# Side-chain requirements of a minibinder against an SGNH hydrolase-type esterase

Target sequence: MAKAGWAGLAFTTVFGAALATAGQAAEVVALGASNTAGRGRGATPDGVDRPQAYPAQLERLLQAQGCRVRVANAGVAGNTTAQMLARLPKALGKDTRVLILQPGGNDQRRGGGDTGDNVEAIKQFAAARGVAVVMFDQPGRIAGRFRLPDGQHFSAEGHALFASHLAPQVVSAGACR

Starting binder sequence: EAPWDDLSPEEQERRERAVRLMRAFFRKAKRKGIVPGSPPTIEFMRLLASGDLDALERFIDAL

In silico complex, binder last:
């Protein structure tokens, strides 16, 4: 902490923000695209901000049940499964027990055909880290009635259904110990 | 959010190579019966974390 206002230098402010975020143990990590991030971009911009996205709602739901864990939102709008795989090593922390993987639909846009291989590599990497994987691959079947006008993204109520759907699976996977 | 397309061409290529090597390792591990937690997977993880993709590729090729 550089409380010294006299130091107009922002040199270590990067420290605090990055280290505090990166140093937080997240027992559950949600890796995915815009329906994990909460909101789309470009032509399909609808959705919710992160406090209403399903990872944050799931965290509150688990904590309300006495499961005192954190759920990190590692969603990135537009991500393909290749891009998810590329950032997977940093997304899984030392304390991570469960990975929620939302593969999304973006692979079709950016050279689909390798989705299966990428998802398998994600599962195998998680297994090598001792991390259980919970798949989240059909948001429309879970919350289709809460789809927003862009046709791709969901309201806060839709994300609540995602969280309720995932909670028992995440518990069964060992998030709460 | 930092979309992949906003990265420099060099950074994009490095990430693409890392993805190819991760897929290559796990395909070869499956063929050879290399299981999670075994010494080869531990070494793979160490090399990947080092960022030395040339060393990682040589390691995978030698399996």
């Amino acid at each position: 902490m550089a409380k010294a206002g006299w130091a107009g230098l922002a040199f270590t402010t990067v420290f605090g923000a990055a280290l505090a975020t990166a140093g937080q143990a997240a027992e559950v990590v949600a890796l995915g695209a815009s329906n994990t991030a909460g909101r789309g971009r470009g032509a399909t911009p609808d959705g919710v901000d992160r406090p209403q996205a399903y990872p944050a709602q799931l965290e509150r739901l688990l904590q309300a049940q006495g499961c005192r864990v954190r759920v990190a939102n590692a969603g990135v709008a537009g991500n393909t499964t290749a891009q998810m795989l590329a950032r997977l090593p940093k997304a899984l922390g030392k304390d991570t027990r469960v990975l929620i993987l939302q593969p999304g639909g973006n692979d079709q846009r950016r050279g689909g055909g390798d989705t299966g291989d990428n998802v398998e590599a994600i599962k195998q990497f998680a297994a090598a880290r001792g991390v259980a994987v919970v798949m989240f691959d059909q948001p429309g079947r879970i919350a289709g009635r809460f789809r927003l006008p862009d046709g791709q993204h969901f309201s806060a109520e839709g994300h609540a259904l995602f969280a309720s759907h995932l909670a028992p699976q995440v518990v069964s996977a060992g998030a709460c110990r | 959010e930092a979309p992949w397309d906003d990265l420099s061409p060099e950074e994009q290529e490095r990430r693409e190579r890392a993805v190819r090597l991760m897929r290559a390792f796990f395909r070869k591990a499956k063929r050879k019966g290399i299981v999670p937690g075994s010494p080869p997977t531990i070494e793979f993880m160490r090399l990947l974390a080092s960022g030395d993709l040339d060393a990682l590729e040589r390691f995978i090729d030698a399996l």

The target is an SGNH hydrolase-type esterase domain-containing protein from Hyphomicrobiales, and the binder is a 63-residue miniprotein. All structures and binding outcomes described here are computed predictions, not measurements.

The site is largely helical. In the starting complex, the binder's first helix lays Val19 against target Ala82 and Ala86, Met22 against target Leu85, Pro89 and Phe125, and Phe26 against target Ala121, Gln124 and Phe125. Its second helix brings Phe44, Met45 and Leu48 onto that same Phe125. Binder Arg23 forms salt bridges with target Asp114 and Asp117. From the binder's loops, Trp4 reaches target Gln83 and Ala86, Asp5 pairs with target Arg110, and Pro36 meets target Ala127. Every edit below is made in the binder, starting from the best design so far and judged against it.

## 1. Ala2→Pro, Asp6→Glu and Pro9→Glu

If Ala2→Pro, Asp6→Glu and Pro9→Glu are built into the binder, the target is predicted to find it a tighter partner. Positions 2 and 6 lie in the N-terminal loop and position 9 in the first helix, and none holds a lasting target contact before or after. Elsewhere, binder Asp5 gains a salt bridge to target Arg41, and binder Val19 reaches target Leu85. The benefit may be indirect and cannot be assigned to any single edit. All three are carried forward.

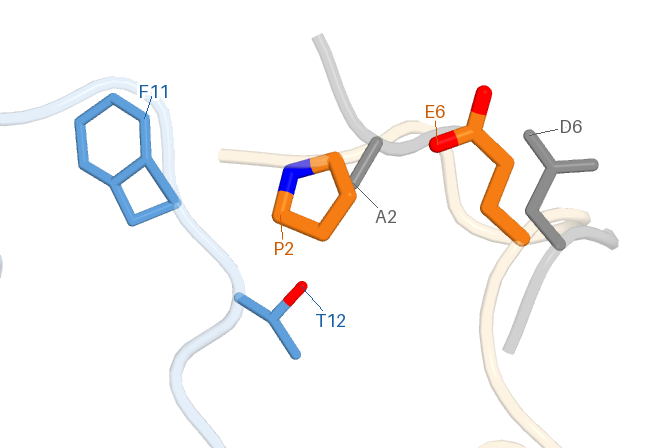
Ala2→Pro and Asp6→Glu near target Phe11 and Thr12, with the old binder overlaid on the new pose, old side chains in gray, new ones in orange and target residues in blue. Throughout, dashed lines are the polar contacts of just the one model drawn; some don't hold up in repeat predictions, and the text doesn't count them.

## 2. Arg15→Ala

Arg15→Ala registers as no appreciable change in predicted binding from the best design so far. The arginine, in the first helix, rests against target Ala86, whereas alanine only grazes target Ala7 and Ala86. The binder shifts, its Glu1 leaving target Val76 and Arg87 and its Pro3 leaving target Arg41. The contacts do not explain why these losses cost so little. Arg15 stays.

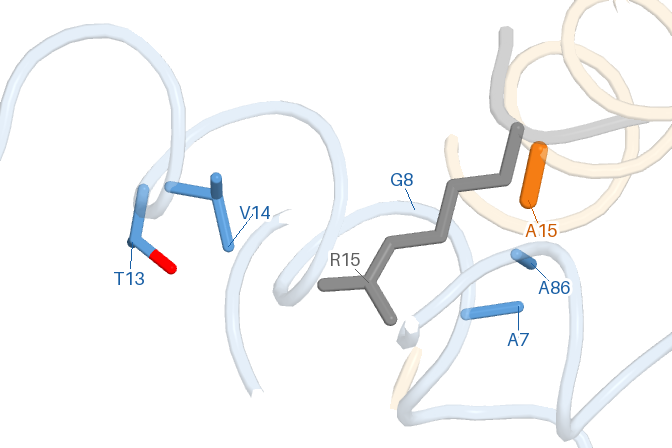
Arg15→Ala with target Ala7, Gly8, Thr13, Val14 and Ala86.

## 3. Trp4→Leu

Following Trp4→Leu, predicted affinity for the target decreases. The loop tryptophan lies against target Gln83 and Ala86, while leucine finds no stable partner. Binder Glu1 also loses target Val76 and Arg87, and binder Asp5 loses its salt bridge to target Arg41. The broad indole ring may anchor the whole loop, and it is retained.

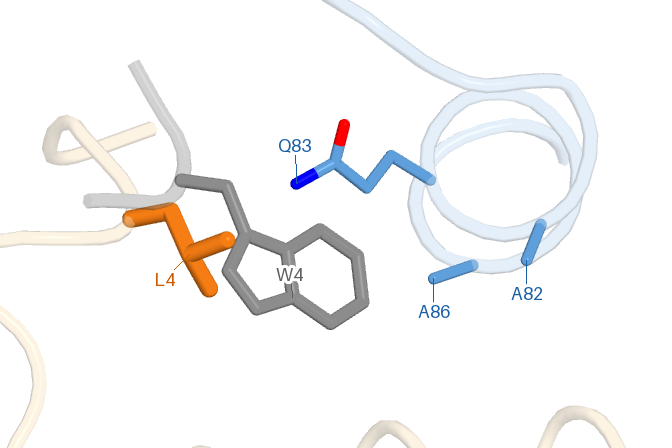
Trp4→Leu beside target Ala82, Gln83 and Ala86.

## 4. Pro40→Glu

With Pro40→Glu in the binder, the target is expected to find it a tighter partner. Neither residue at this second-helix position makes steady contact with the target. Binder Glu6 gains a salt bridge to target Arg41, while binder Arg27 loses one to target Asp117, an exchange that does not clearly explain the gain. Replacing proline may alter the local backbone, or the added charge may help. Glu40 is carried forward.

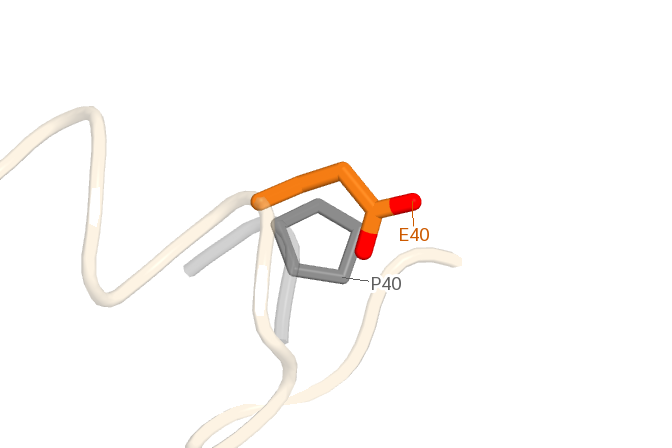
Pro40→Glu, with no target residue near enough to be drawn.

## 5. Trp4→Asn

Trp4→Asn is a predicted regression from the best design so far. Asparagine keeps the contact with target Gln83, but binder Glu1 parts from target Val76 and binder Glu6 from target Arg41. As with leucine, a smaller side chain here is accompanied by losses along the loop, suggesting that touching Gln83 is not enough to hold the loop in place. The mutant is set aside.

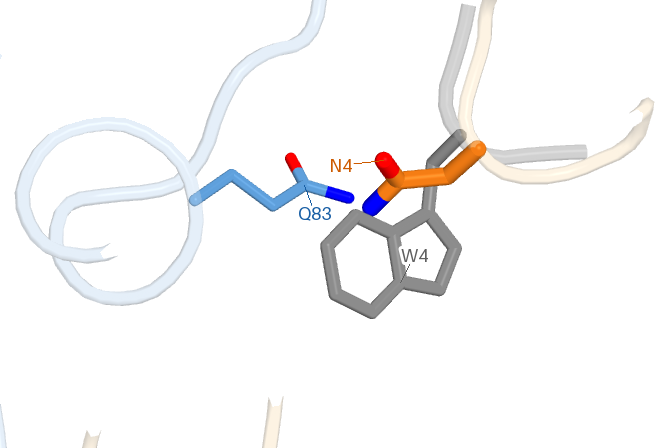
Trp4→Asn beside target Gln83, with the old binder overlaid on the new pose.

## 6. Trp4→Ser, Met22→Leu and Phe26→Met

After Trp4→Ser, Met22→Leu and Phe26→Met together, computed affinity falls sharply. Beforehand, Trp4 meets target Gln83, Met22 meets target Leu85, Pro89 and Phe125, and Phe26 meets target Gln124 and Phe125. The mutant cannot be placed reliably on the target, so its contacts are unknown. Disturbing both the loop and the first helix may remove too much packing, but the individual effects cannot be separated. None of the edits is kept.

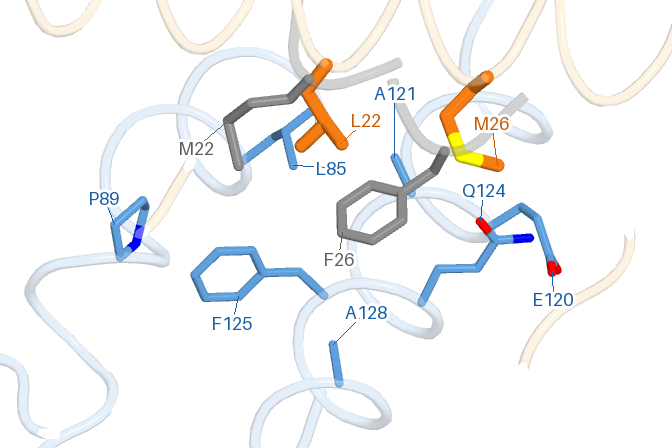
Met22→Leu and Phe26→Met among target residues including Leu85, Pro89, Gln124 and Phe125.

## 7. Pro2→Tyr

If Pro2→Tyr is introduced, the binder is predicted to become a looser partner. Proline only brushes target Val76, and tyrosine, despite its size, makes no persistent contact. The salt bridge from binder Glu6 to target Arg41 also disappears. Proline may contribute by restricting the loop's backbone, and it remains in the design.

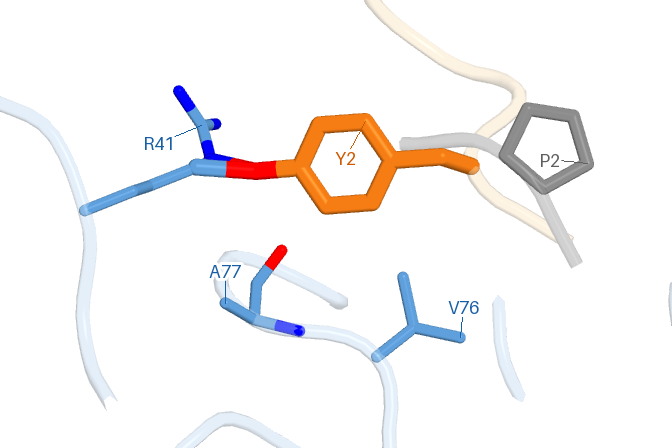
Pro2→Tyr near target Arg41, Val76 and Ala77.

## 8. Glu1→Tyr

Glu1→Tyr marks a step back in modelled binding. The terminal glutamate lies against target Val76 and Arg87; tyrosine preserves these contacts and extends to target Ala74 and Ala91. The wider footprint therefore does not account for the result. One possibility is that a negative charge near Arg87 is worth more than the extra packing. Glu1 is kept.

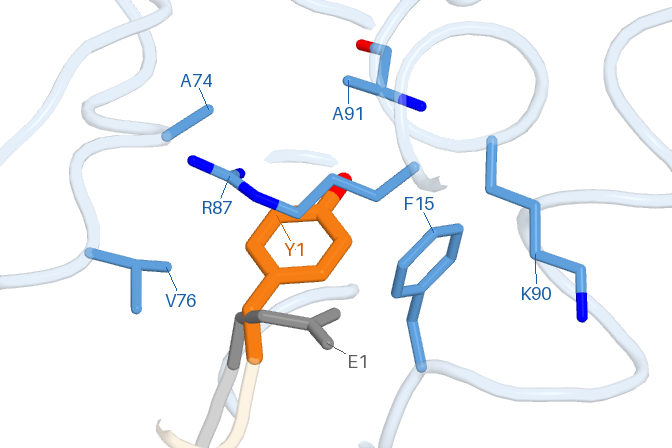
Glu1→Tyr among target residues including Ala74, Val76, Arg87 and Ala91.

## 9. Phe26→Tyr

Following Phe26→Tyr, predicted affinity decreases greatly. Phenylalanine reaches from the first helix to target Gln124 and Phe125, whereas tyrosine meets target Ala121 and Gln124 and gives up Phe125. Binder Met22 also loses target Pro89, and binder Arg23 loses its hydrogen bond to target Asn118. A hydroxyl is costly to bury without a partner and may displace the ring from this nonpolar patch. The edit is dropped.

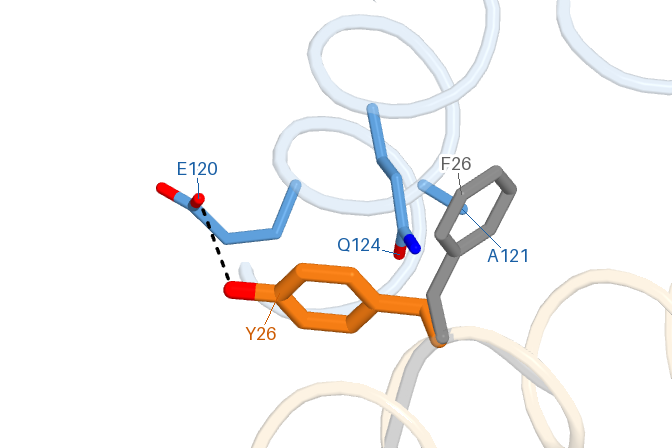
Phe26→Tyr beside target Glu120, Ala121 and Gln124, with the old binder overlaid on the new pose.

## 10. Leu48→Pro

With Leu48→Pro, the target is expected to find the binder a far looser partner. Leucine sits against target Pro89 and Phe125, but proline retains only a glancing contact with Pro89. Proline has a shorter reach and lacks the amide hydrogen used in helical hydrogen bonding, so it may both uncover Phe125 and distort the second helix. Leu48 stays.

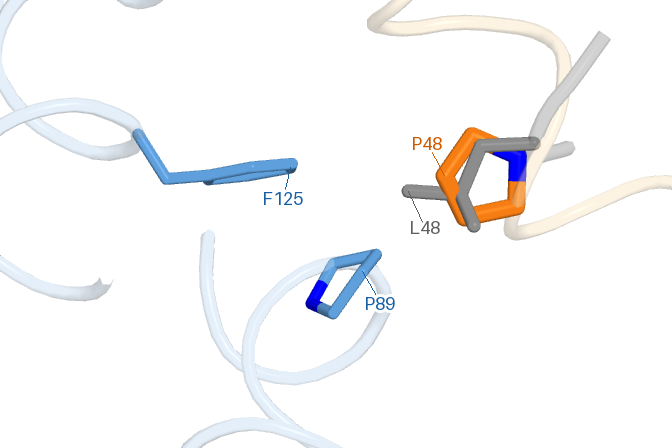
Leu48→Pro opposite target Pro89 and Phe125.

## 11. Pro36→Trp

Pro36→Trp is a large predicted regression from the best design so far. The loop proline touches target Ala127, and tryptophan touches both that residue and target Ala128, so the contacts offer no explanation. Proline may help shape the connection between the binder's helices in a way that bulky tryptophan cannot. The mutant is discarded.

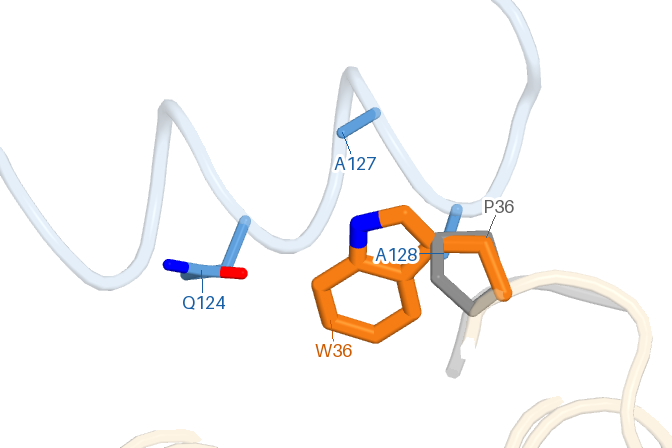
Pro36→Trp near target Gln124, Ala127 and Ala128.

## 12. Glu1→Leu, Glu6→Val and Leu48→Phe

After Glu1→Leu, Glu6→Val and Leu48→Phe, modelled affinity drops steeply. Position 1 releases target Val76 and Arg87, and position 6 forfeits its salt bridge to target Arg41, although Phe48 preserves leucine's contacts with target Pro89 and Phe125. The binder moves: its Pro3 leaves target Arg41, its Val19 leaves target Ala82, and its Arg27 pairs with target Asp117. Removing acidic groups near the target's arginines is a plausible cause, but so is crowding by the new ring. None of the edits is carried forward.

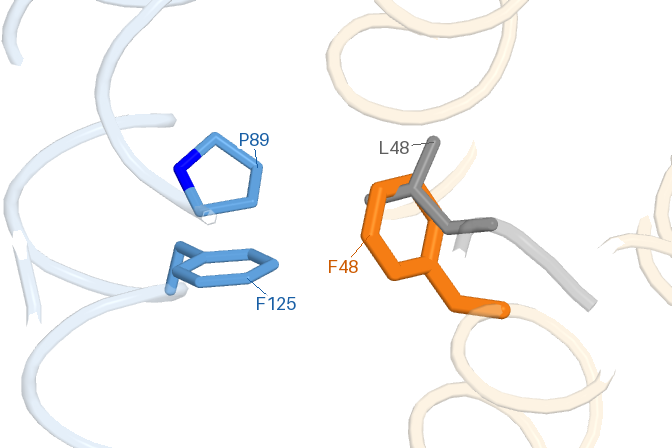
Leu48→Phe opposite target Pro89 and Phe125.

## 13. Met45→His

If Met45→His is made, the binder is predicted to hold the target much more loosely. Both residues reach from the second helix to target Phe125, Ala128 and Arg129, and histidine adds a hydrogen bond to Arg129. Meanwhile, binder Glu6 loses its salt bridge to target Arg41. A rigid, polar ring probably suits this largely nonpolar surface less well than flexible methionine, even with the extra bond. Met45 is retained.

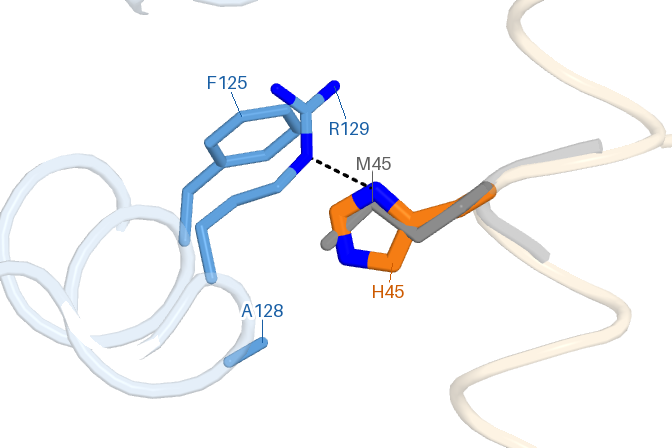
Met45→His beside target Phe125, Ala128 and Arg129.

## 14. Arg23→Tyr

Arg23→Tyr amounts to a major setback in computed binding. This first-helix arginine lies along target Leu85, Asp117 and Asn118, forms a salt bridge with target Asp114 and hydrogen-bonds to Asn118. The mutant has no dependable bound arrangement from which to read new contacts. Neutral tyrosine presumably cannot replace a positive charge beside the target's aspartates, and Arg23 stays.

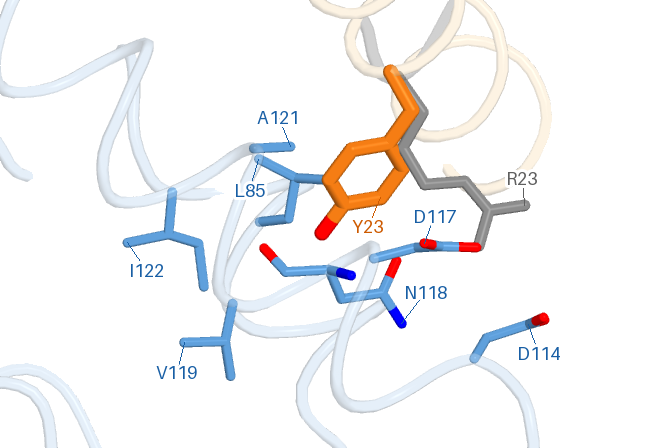
Arg23→Tyr overlaid on the earlier design's pose, with target residues including Leu85, Asp114, Asp117 and Asn118.

## 15. Phe26→Ser

Following Phe26→Ser, expected affinity decreases by a wide margin. Serine touches target Ala121 and hydrogen-bonds to target Gln124, but the contact with target Phe125 is gone. Binder Thr41 gains target Ala128, while binder Pro3, Asp5 and Glu6 all disengage from target Arg41. As with tyrosine, a polar group seems a poor exchange for packing against Phe125. The edit is not kept.

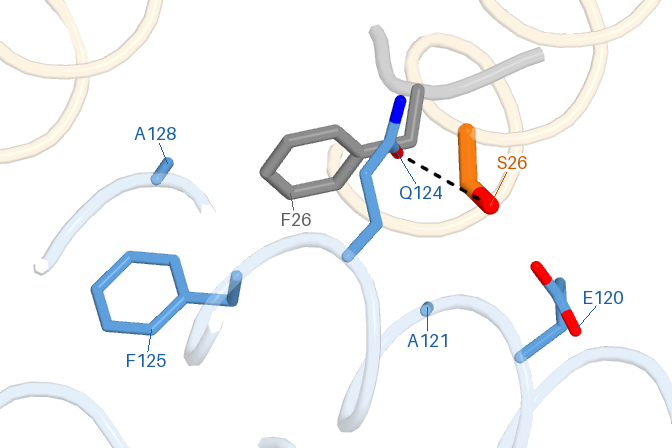
Phe26→Ser among target residues including Ala121, Gln124 and Phe125.

## 16. Pro3→Ala

With Pro3→Ala, the target is predicted to find the binder a tighter partner. Alanine rests against target Arg41 just as proline does, so the contacts leave the gain unexplained. A less constrained backbone at this position may let the loop settle more comfortably. Ala3 joins the best design so far.

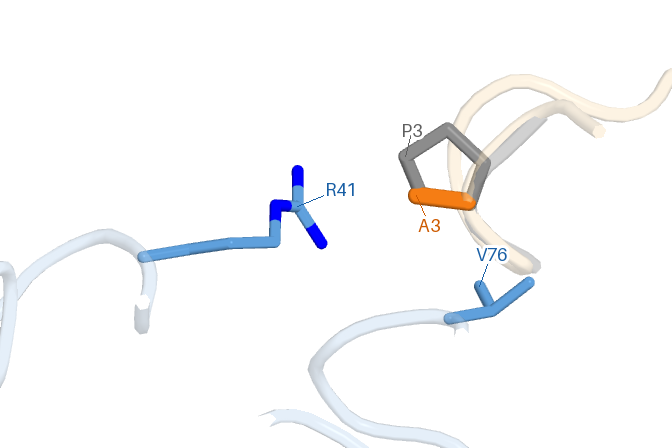
Pro3→Ala near target Arg41 and Val76.

## 17. Phe26→Met

Phe26→Met, now made alone, is a predicted regression from the best design so far. Methionine preserves the contacts with target Ala121, Gln124 and Phe125, and the penalty is milder than with tyrosine or serine, which both lose Phe125. The series suggests that nonpolar contact with Phe125 matters most and that a flat phenyl ring supplies it best. Phe26 remains.

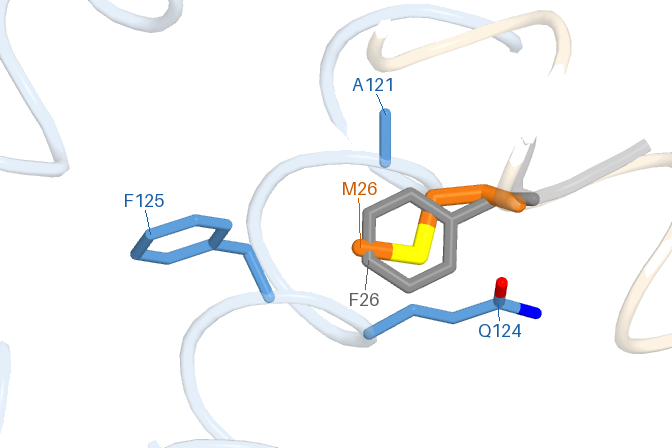
Phe26→Met beside target Ala121, Gln124 and Phe125.

## 18. Leu48→Ile

After Leu48→Ile, modelled affinity is essentially maintained. Both isomers lie against target Phe125. In contrast to proline, an aliphatic side chain of leucine's size appears sufficient, wherever it branches. With no clear gain, Leu48 is kept.

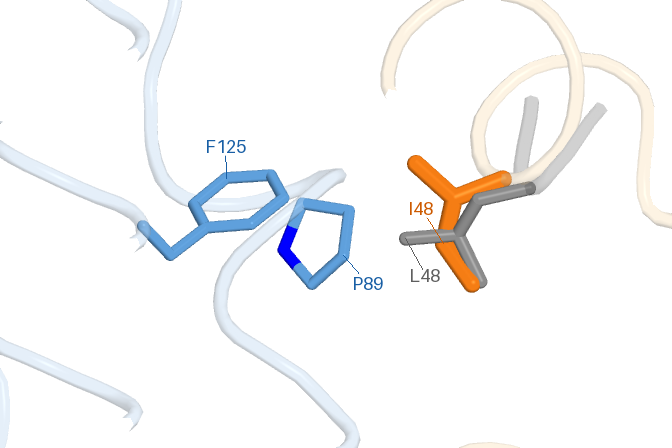
Leu48→Ile opposite target Pro89 and Phe125.

## 19. Val19→Leu, Met45→Leu and Leu48→Thr

If Val19→Leu, Met45→Leu and Leu48→Thr are combined, the binder is expected to be a far looser partner. Beforehand, Val19 fits against target Ala82, Leu85 and Ala86, Met45 against target Phe125, Ala128 and Arg129, and Leu48 against target Phe125. The mutant's placement is too uncertain to assign contacts. Extra bulk at position 19, branching at 45 or polarity at 48 could each contribute. All three edits are dropped.

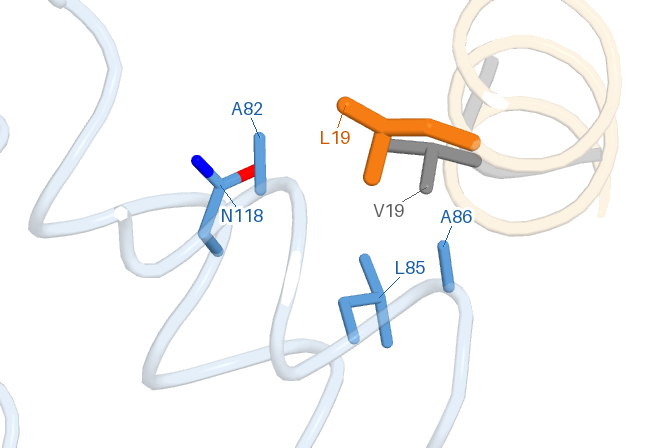
Val19→Leu with target Ala82, Leu85, Ala86 and Asn118.

## The final design and what the target favors

Final binder sequence: EPAWDELSEEEQERRERAVRLMRAFFRKAKRKGIVPGSPETIEFMRLLASGDLDALERFIDAL

The best design overall is mutant 16, which carries Ala2→Pro, Pro3→Ala, Asp6→Glu, Pro9→Glu and Pro40→Glu. It is predicted to bind far better than the starting design, and its interface is modelled with confidence. All the retained edits lie outside the central helical contacts.

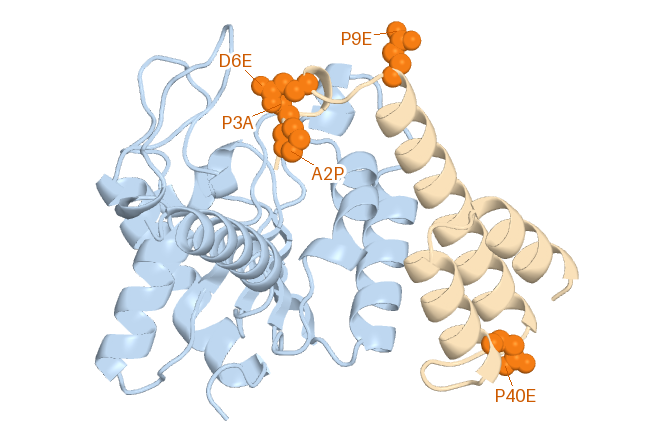
The final complex, with the target in pale blue, the binder in pale orange and side chains that differ from the start as orange spheres.

The predictions favor a nonpolar cluster around target Phe125, formed by binder Met22, Phe26, Phe44, Met45 and Leu48. Phenylalanine is the best residue tried at position 26, methionine is preferred to histidine at 45, and leucine or isoleucine serves at 48. Alongside, binder Val19 covers target Ala82, Leu85 and Ala86, and binder Arg23 offers a positive charge to target Asp114 and Asp117. The roles of Val19, Met22 and Phe44 are inferred mainly from contacts, since none is edited alone.

In the binder's N-terminal loop, the predictions favor Glu1 near target Arg87, Pro2 followed by Ala3, the large ring of Trp4 against target Gln83, and acidic Asp5 facing target Arg41. They disfavor smaller residues at binder position 4, polar groups in the central cluster, tyrosine at 1, 2 or 23, tryptophan at 36 and proline at 48. An added contact or hydrogen bond is not, by itself, a reliable sign of tighter predicted binding.